Shaping a nanobody against TetD

An asparagine on a loop of the transposon Tn10 TetD protein lies amid several side chains of the starting nanobody. Nearby, target helices present both acidic and greasy surfaces. All structures and outcomes described here are computed, and none has been measured in an experiment.

The target sequence is MDSLKRMNDALNYIEENLDGEIDFKEVARLAFCSEYHFQRMFSFLAGASLSEYIRRRRLTVAAFELNNSNIRIIDLAIKYGYKSPDSFTRAFQSLHGITPSEARYNGKSLKAYPPMTFQLSIKAIW

The starting nanobody is EVQLVESGGGLVQAGGSLRLSCVASGIRVSRHTIAWYRQPPGNERDWVATITRDGTYYADSVKGRFTVSRDNAKNTLYLQMNSLEPEDTATYYCWDLYRMIWGQGTLVTVSS

Modelled complex:
């Protein structure tokens, strides 16, 4: 299915750029549609806005990086596009329920919002 | 489909060296954060080292002895382990942070 493949290629591009700038013109190019149409199609299929999806994905991978490195909180915030450690901490706490410092210190389980992949299953019926 | 395959484990004497490989498919190692973990026999998985686009990070127990690197052309991650000690005996795994997947592991045994 060309449409599903194109959508999943665009989602893979988003995944590979969570820790940097996401070029939404490139997302649209990969999906063979406009940025506007991609965002509407995503919202319809996923039940959530594209921006909220990206926010949750970034905060999930940031939590994992926190637990898999000695990266400083300030560097982590900058990496995932936050202007300050305070804004990162608020967003992180809003999603995960604890601060980045608490997550590192306590090793608590964190919420994992996995990457989306769209699939069409066609079942043959006898 | 995303897959990670570790190799290069084996038996080595204390003080020796070994290089592990993690070959990736379905992702580009240059674009992902990938960590090495190890699981000593009968114990939990312990973090060893991480490579990101921006740099590398090491657990205190391996700092100065282990080096993580990658070869983007071969889509492969490496863990160079020097000055091996018996407590380095474990199954070594690579883990892709973005896709949240593990490799199958490769066993390293360090004898006295």
């Amino acid at each position: 299915m060309d449409s599903l493949k194109r959508m999943n290629d665009a989602l893979n591009y988003i995944e590979e750029n969570l820790d940097g700038e996401i070029d939404f013109k490139e997302v649209a190019r990969l999906a063979f549609c406009s940025e506007y149409h991609f965002q509407r199609m995503f919202s319809f299929l996923a039940g959530a806005s594209l921006s909220e999806y990206i926010r949750r994905r970034r905060l999930t991978v940031a939590a994992f990086e926190l637990n898999n490195s000695n990266i400083r909180i300030i560097d982590l915030a900058i990496k995932y596009g936050y202007k300050s450690p305070d804004s990162f901490t608020r967003a992180f706490q809003s999603l995960h329920g604890i601060t980045p410092s608490e997550a590192r210190y306590n090793g608590k389980s964190l919420k994992a919002y996995p990457p989306m992949t769209f699939q069409l299953s066609i079942k043959a019926i006898w | 489909e995303v897959q990670l395959v570790e190799s290069g484990g084996g038996l080595v004497q204390a003080g020796g060296s070994l290089r592990l490989s993690c070959v990736a498919s379905g992702i580009r190692v240059s674009r992902h954060t990938i960590a090495w973990y190890r699981q000593p026999p009968g114990n939990e998985r312990d973090w060893v080292a991480t490579i990101t686009r921006d740099g590398t990070y090491y657990a205190d127990s391996v700092k100065g002895r282990f080096t993580v690197s990658r070869d983007n052309a071969k889509n492969t991650l490496y863990l160079q382990m020097n000055s091996l000690e018996p407590e380095d005996t474990a199954t070594y795994y690579c883990w892709d942070l973005y896709r949240m997947i593990w490799g199958q592991g490769t066993l390293v045994t360090v004898s006295s």

Numbering runs sequentially along each chain rather than by an antibody scheme. The asparagine is target N68, which touches binder A35, Y37, W47, T50 and W95. Of the binder's three variable loops, CDR1 reaches target E16, CDR2 reaches D19 and the N68 loop, and CDR3 covers V61 and F64. Mutations are always in the binder, and each variant is compared with the working design, the best so far.

What does Y57→L do in CDR2? The modelled interface deteriorates. The tyrosine rests against target S69, N70 and I71, whereas the leucine variant cannot be placed reliably. This loop may need a broad, flat ring against it, so the tyrosine stays.

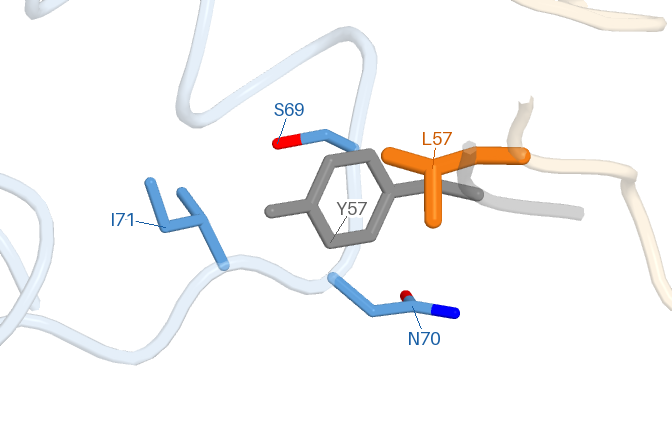
Y57→L beside target S69, N70 and I71, with the old side chain gray, the new one orange and target residues blue. Dashes in these pictures mark polar contacts in a single prediction; only those that persist from model to model count as bonds in the text.

How do L97→V and Y98→F fare together in CDR3? The interface deteriorates in the model, and no dependable pose emerges. Binder L97 covers target V61, F64 and E65, while Y98 hydrogen-bonds to target D19. Valine is shorter and phenylalanine lacks the hydroxyl, so either could be responsible.

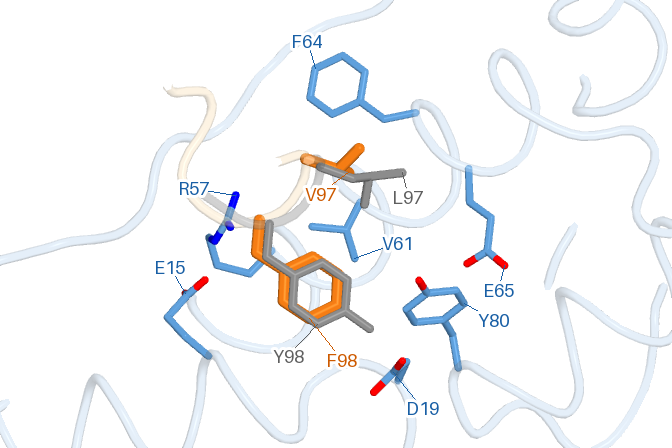
L97→V and Y98→F near target D19, V61, F64 and E65.

What about T33→Y in CDR1 with R99→Q in CDR3? The modelled interface improves, and this becomes the working design. Threonine only grazes target E65 and K79, but tyrosine lies against D19 and E65 and hydrogen-bonds to D19 and K79. Glutamine gives up the arginine's hydrogen bond to target N12. Elsewhere, binder D54 gains a salt bridge to target K79, and several packing contacts shift. The tyrosine's reach is an appealing explanation, though the two mutations are not separated.

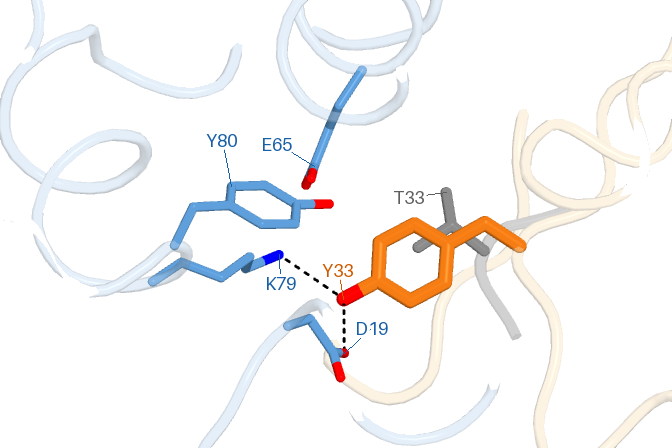
T33→Y among target D19, E65, K79 and Y80.

And L97→V alone? The modelled interface deteriorates sharply. Leucine now lies against target F64 and N68, and with valine the complex has no convincing arrangement. A short side chain that branches next to the backbone probably cannot fill the same space.

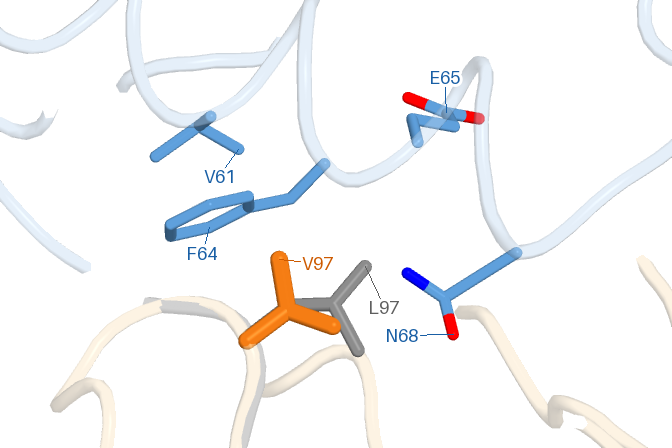
L97→V near target V61, F64, E65 and N68.

What follows from Y33→S with M100→E in CDR3? A large deterioration, with no trustworthy pose. Serine is too short to span target D19 and K79, and glutamate brings charge to where methionine covers target F64, A112 and P114. Either could hurt, since burying an unpaired charge is generally costly.

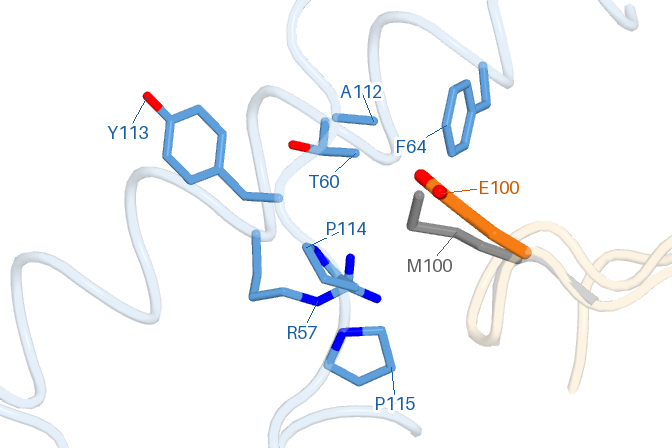
M100→E laid onto the earlier design's pose, near target F64, A112 and P114.

How does Y57→W with L97→M compare? The modelled interface improves, and both mutations are carried forward. Binder Y57, by now touching only target S69, gives way to a ring that also covers N70. Methionine keeps the leucine's contacts with target F64 and N68 and adds E65. A wider ring and a flexible, unbranched chain may each fit better, but their shares are unknown.

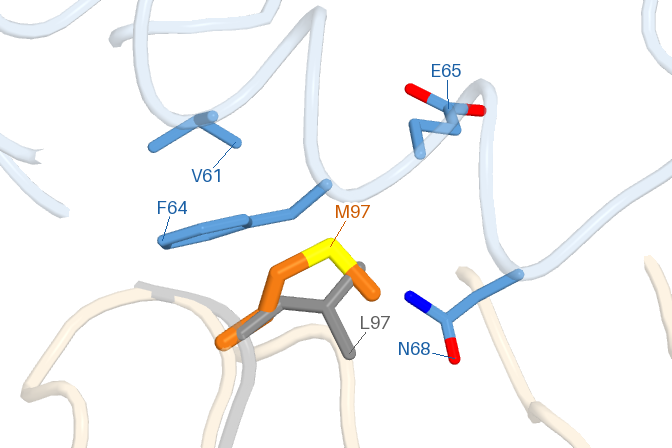
L97→M against target V61, F64, E65 and N68.

Does G55→A in CDR2 make a difference? Yes, the modelled interface improves, and the alanine is kept. Neither residue touches the target steadily, and binder D54 even loses its salt bridge to target K79, so contacts do not explain the gain. Alanine may restrain a flexible loop.

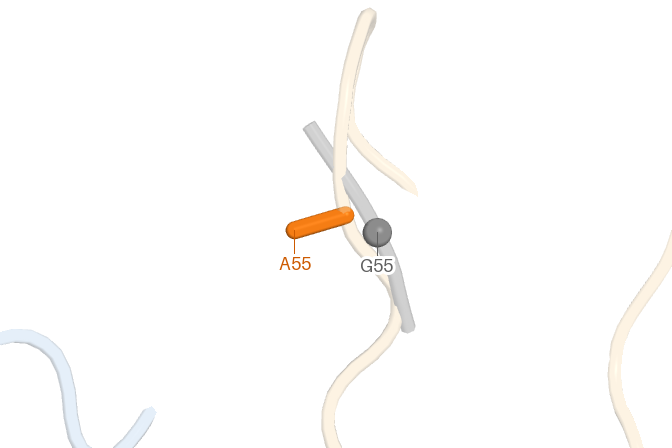
G55→A, with no target residue close enough to draw.

What happens with T50→F in CDR2? The modelled interface deteriorates greatly. Threonine hydrogen-bonds to the backbone of target N68, whereas phenylalanine touches E65 and N68 without that bond. Binder Y37 and M97 stop packing against N68, and W47 loses target S69, suggesting that the ring crowds its neighbours.

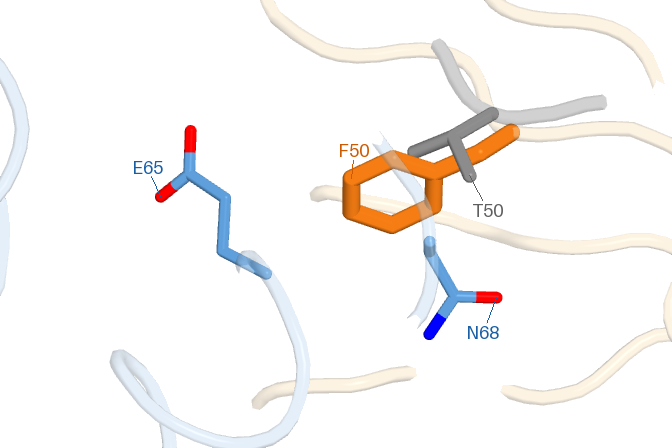
T50→F beside target E65 and N68.

How does the design respond to Y33→W plus R53→Y in CDR2? Its modelled interface deteriorates markedly, and the pose becomes uncertain. Binder R53 forms a salt bridge with target D19 and a hydrogen bond to the E16 backbone. Tyrosine cannot supply that charge, while tryptophan changes the ring between target D19 and K79, so the blame cannot be assigned from this pair.

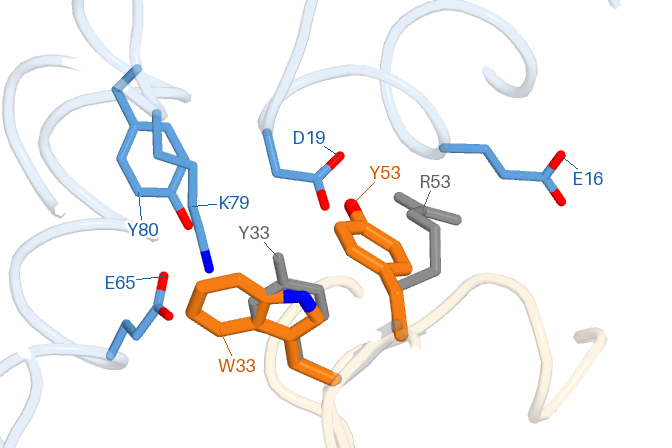
Y33→W and R53→Y laid onto the earlier design's pose, near target E16, D19, E65 and K79.

What of T50→D and D54→E, both in CDR2? The modelled interface deteriorates steeply, leaving no credible placement. Binder D54 only brushes target K79, while T50 bonds to the N68 backbone. Aspartate normally cannot donate a hydrogen bond as threonine does, which makes it a plausible but unproven culprit.

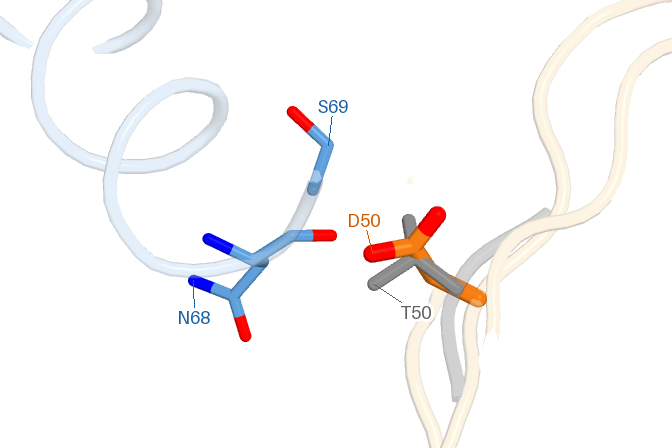
T50→D laid onto the earlier design's pose, beside target N68 and S69.

Where does W57→T lead? To a large deterioration of the modelled interface. Tryptophan now spans target S69, N70 and I71. Threonine adds a hydrogen bond to the N68 backbone but covers only S69, and binder R31 loses its salt bridge to target E16. The new bond apparently cannot replace the lost surface.

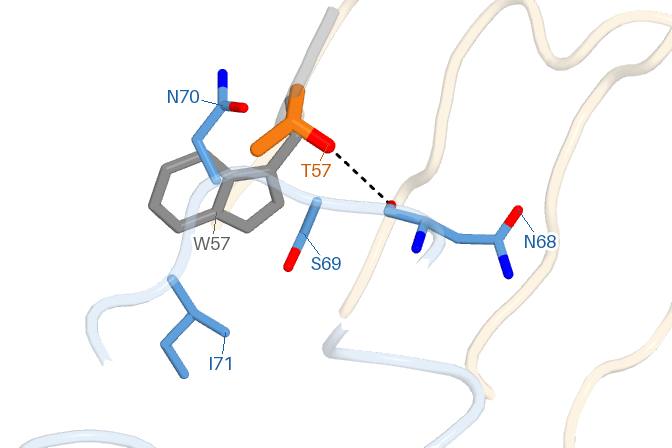
W57→T along target N68, S69, N70 and I71.

What is the effect of Y33→K? The modelled interface deteriorates. Lysine forms salt bridges with target D19 and E65, but it also sits close to the positive K79, to which tyrosine hydrogen-bonds. This patch of mixed charge seems to suit a neutral hydroxyl, which can both donate and accept.

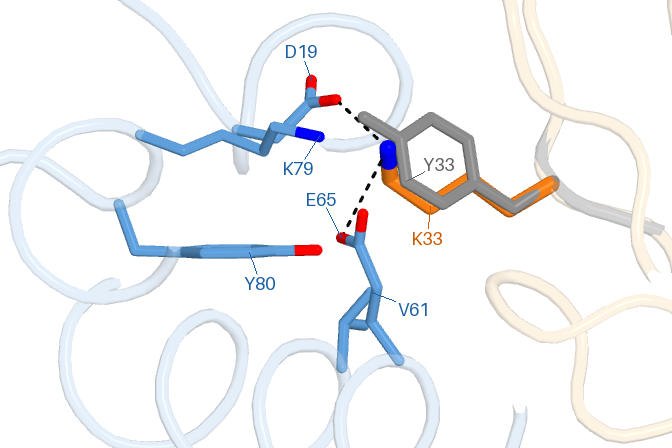
Y33→K among target D19, E65 and K79.

How do Y33→S and W57→Y work together? Here the modelled interface deteriorates. Tyrosine touches the same target loop residues as tryptophan, but serine has no steady contact. Binder Y98 gains a hydrogen bond to target D19, while R53 loses one to the E16 backbone. The missing ring at binder position 33 is the likelier cause, although it is not isolated.

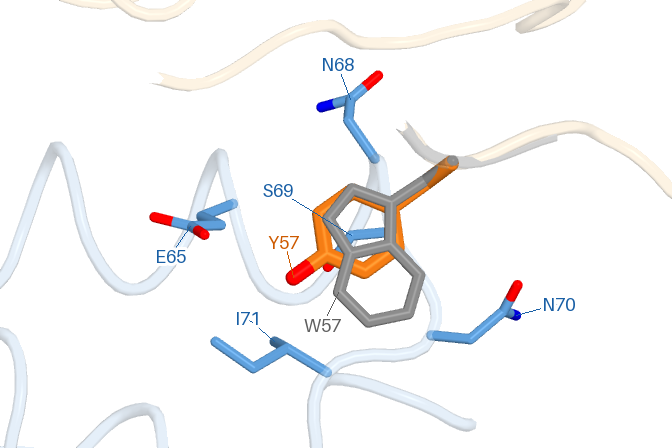
W57→Y along target S69, N70 and I71.

What does R53→K bring? The modelled interface improves, and lysine joins the working design. It preserves the arginine's salt bridge to target D19 and hydrogen bond to the E16 backbone, and also nestles against D19. The slimmer side chain may fit more closely while delivering the same charge.

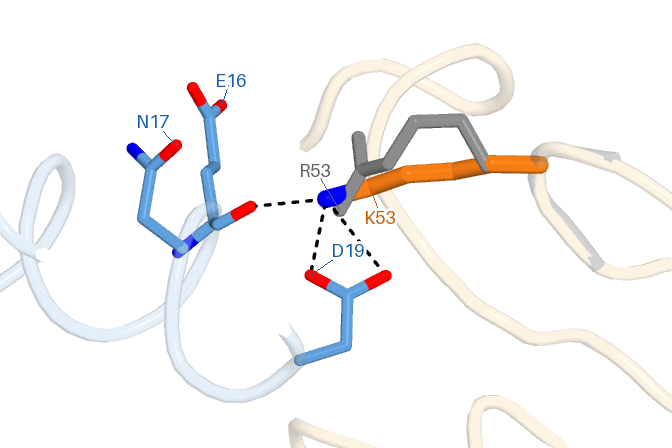
R53→K near target E16, N17 and D19.

What comes of A35→R in CDR1 with Y98→D? The modelled interface deteriorates severely, and the nanobody finds no reliable position. Alanine scarcely touches target N68, but arginine may be too large for that crowded spot. Aspartate removes the ring lying on target E15 and V61 and brings negative charge to an acidic region. Either could account for the result.

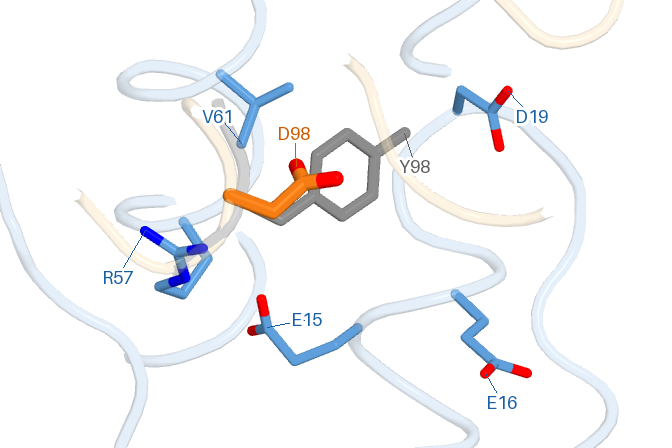
Y98→D laid onto the earlier design's pose, near target E15, D19, R57 and V61.

Does H32→A in CDR1 matter? It does, as the modelled interface deteriorates substantially. Histidine only skims target E16, and alanine makes no steady contact. Yet binder R31 loses its salt bridge to E16 and hydrogen bond to N17, and K53 loses its bond to the E16 backbone. Binder Y98 gains contacts with target L18 and Y80 without making up the difference. The histidine may hold its neighbours in place.

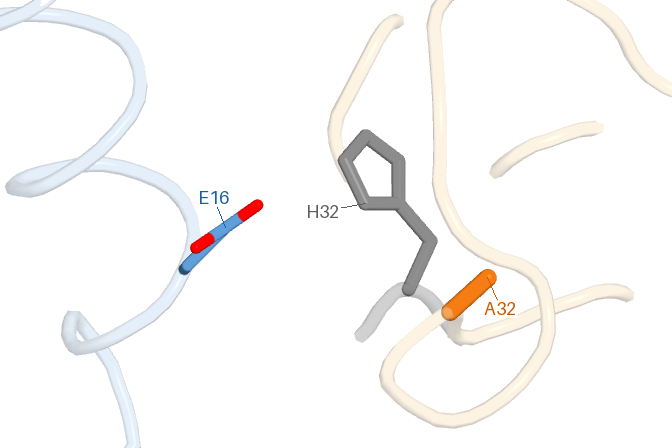
H32→A beside target E16.

How does W57→E turn out? The modelled interface deteriorates heavily, with no pose that can be trusted. Glutamate replaces the broad ring over target S69, N70 and I71 with a narrow, charged chain. As with leucine and threonine, the loss of an aromatic face is a likely reason.

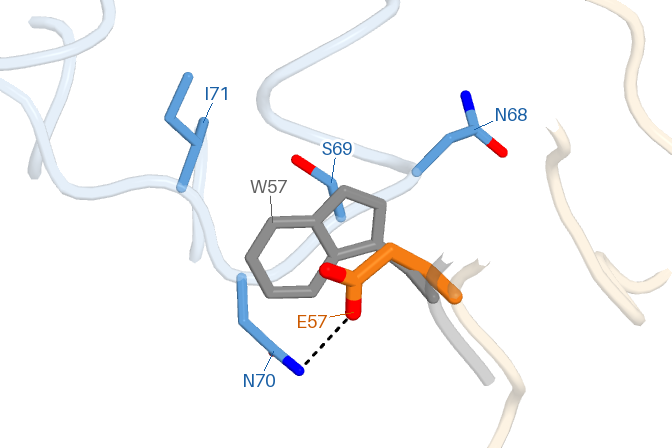
W57→E along target N68, S69, N70 and I71.

What about M97→I with Y98→R? The modelled interface deteriorates by a wide margin. Isoleucine keeps target F64 and N68 but loses E65. Arginine gains a salt bridge to target D19 and hydrogen bonds to Y80 and the E15 backbone. Meanwhile, binder R31 and K53 each lose a bond to target E16, and T50 packs less against N68. New polar contacts may come at the expense of established ones, though the mutations cannot be judged separately.

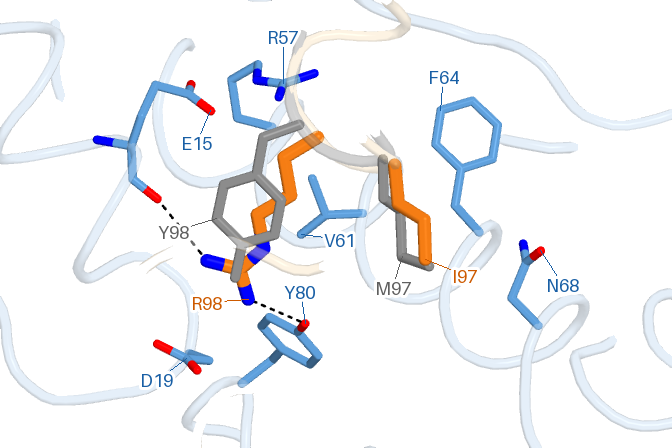
M97→I and Y98→R near target E15, D19, F64, N68 and Y80.

And Y33→W by itself? The modelled interface deteriorates drastically, and the pose is again unresolved. Tryptophan is bulkier and lacks the hydroxyl, so it probably cannot reproduce the tyrosine's hydrogen bonds to target D19 and K79. Being aromatic is not enough here.

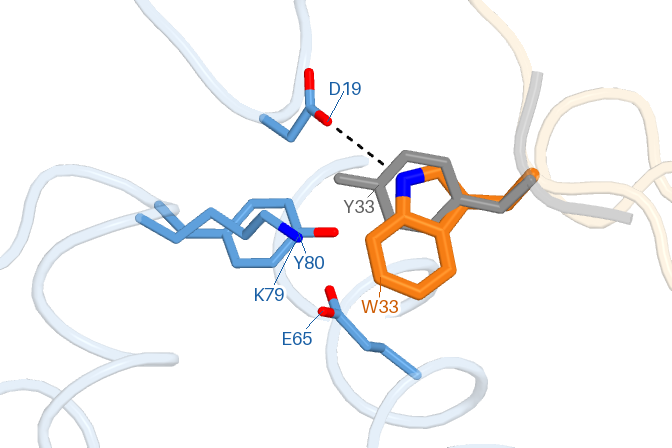
Y33→W laid onto the earlier design's pose, among target D19, E65 and K79.

The best design overall carries T33→Y, R53→K, G55→A, Y57→W, L97→M and R99→Q. Its modelled interface is confidently placed and greatly improved over the start, and it again shows the salt bridge from binder D54 to target K79.

Its sequence is EVQLVESGGGLVQAGGSLRLSCVASGIRVSRHYIAWYRQPPGNERDWVATITKDATWYADSVKGRFTVSRDNAKNTLYLQMNSLEPEDTATYYCWDMYQMIWGQGTLVTVSS

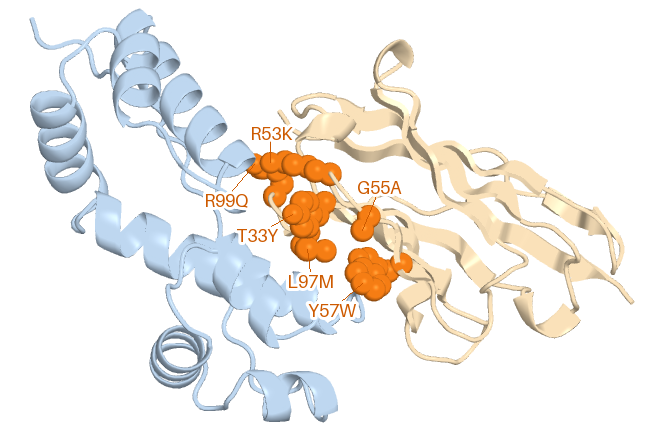
The final complex, with the target pale blue, the binder pale orange and side chains that differ from the start as orange spheres.

The predictions favor a binder that meets target E16 and D19 with positive side chains, here R28, R31 and K53, with H32 apparently supporting them. Where target D19, E65 and K79 meet, they favor tyrosine at binder position 33 over lysine or tryptophan. Around target N68 they favor a small hydrogen-bonding residue at position 50, beside framework Y37 and W47. Target S69 to I71 suits a broad aromatic ring at position 57, and alanine is preferred to glycine at 55.

Over target V61, F64 and P114, the favored surface is largely hydrophobic, made of binder W95, M97, Y98 and M100, although the last two are changed only in combinations. The predictions argue against valine at 97, bulk at 50, non-aromatic residues at 57, and trading a well-fitted ring for an extra hydrogen bond or salt bridge.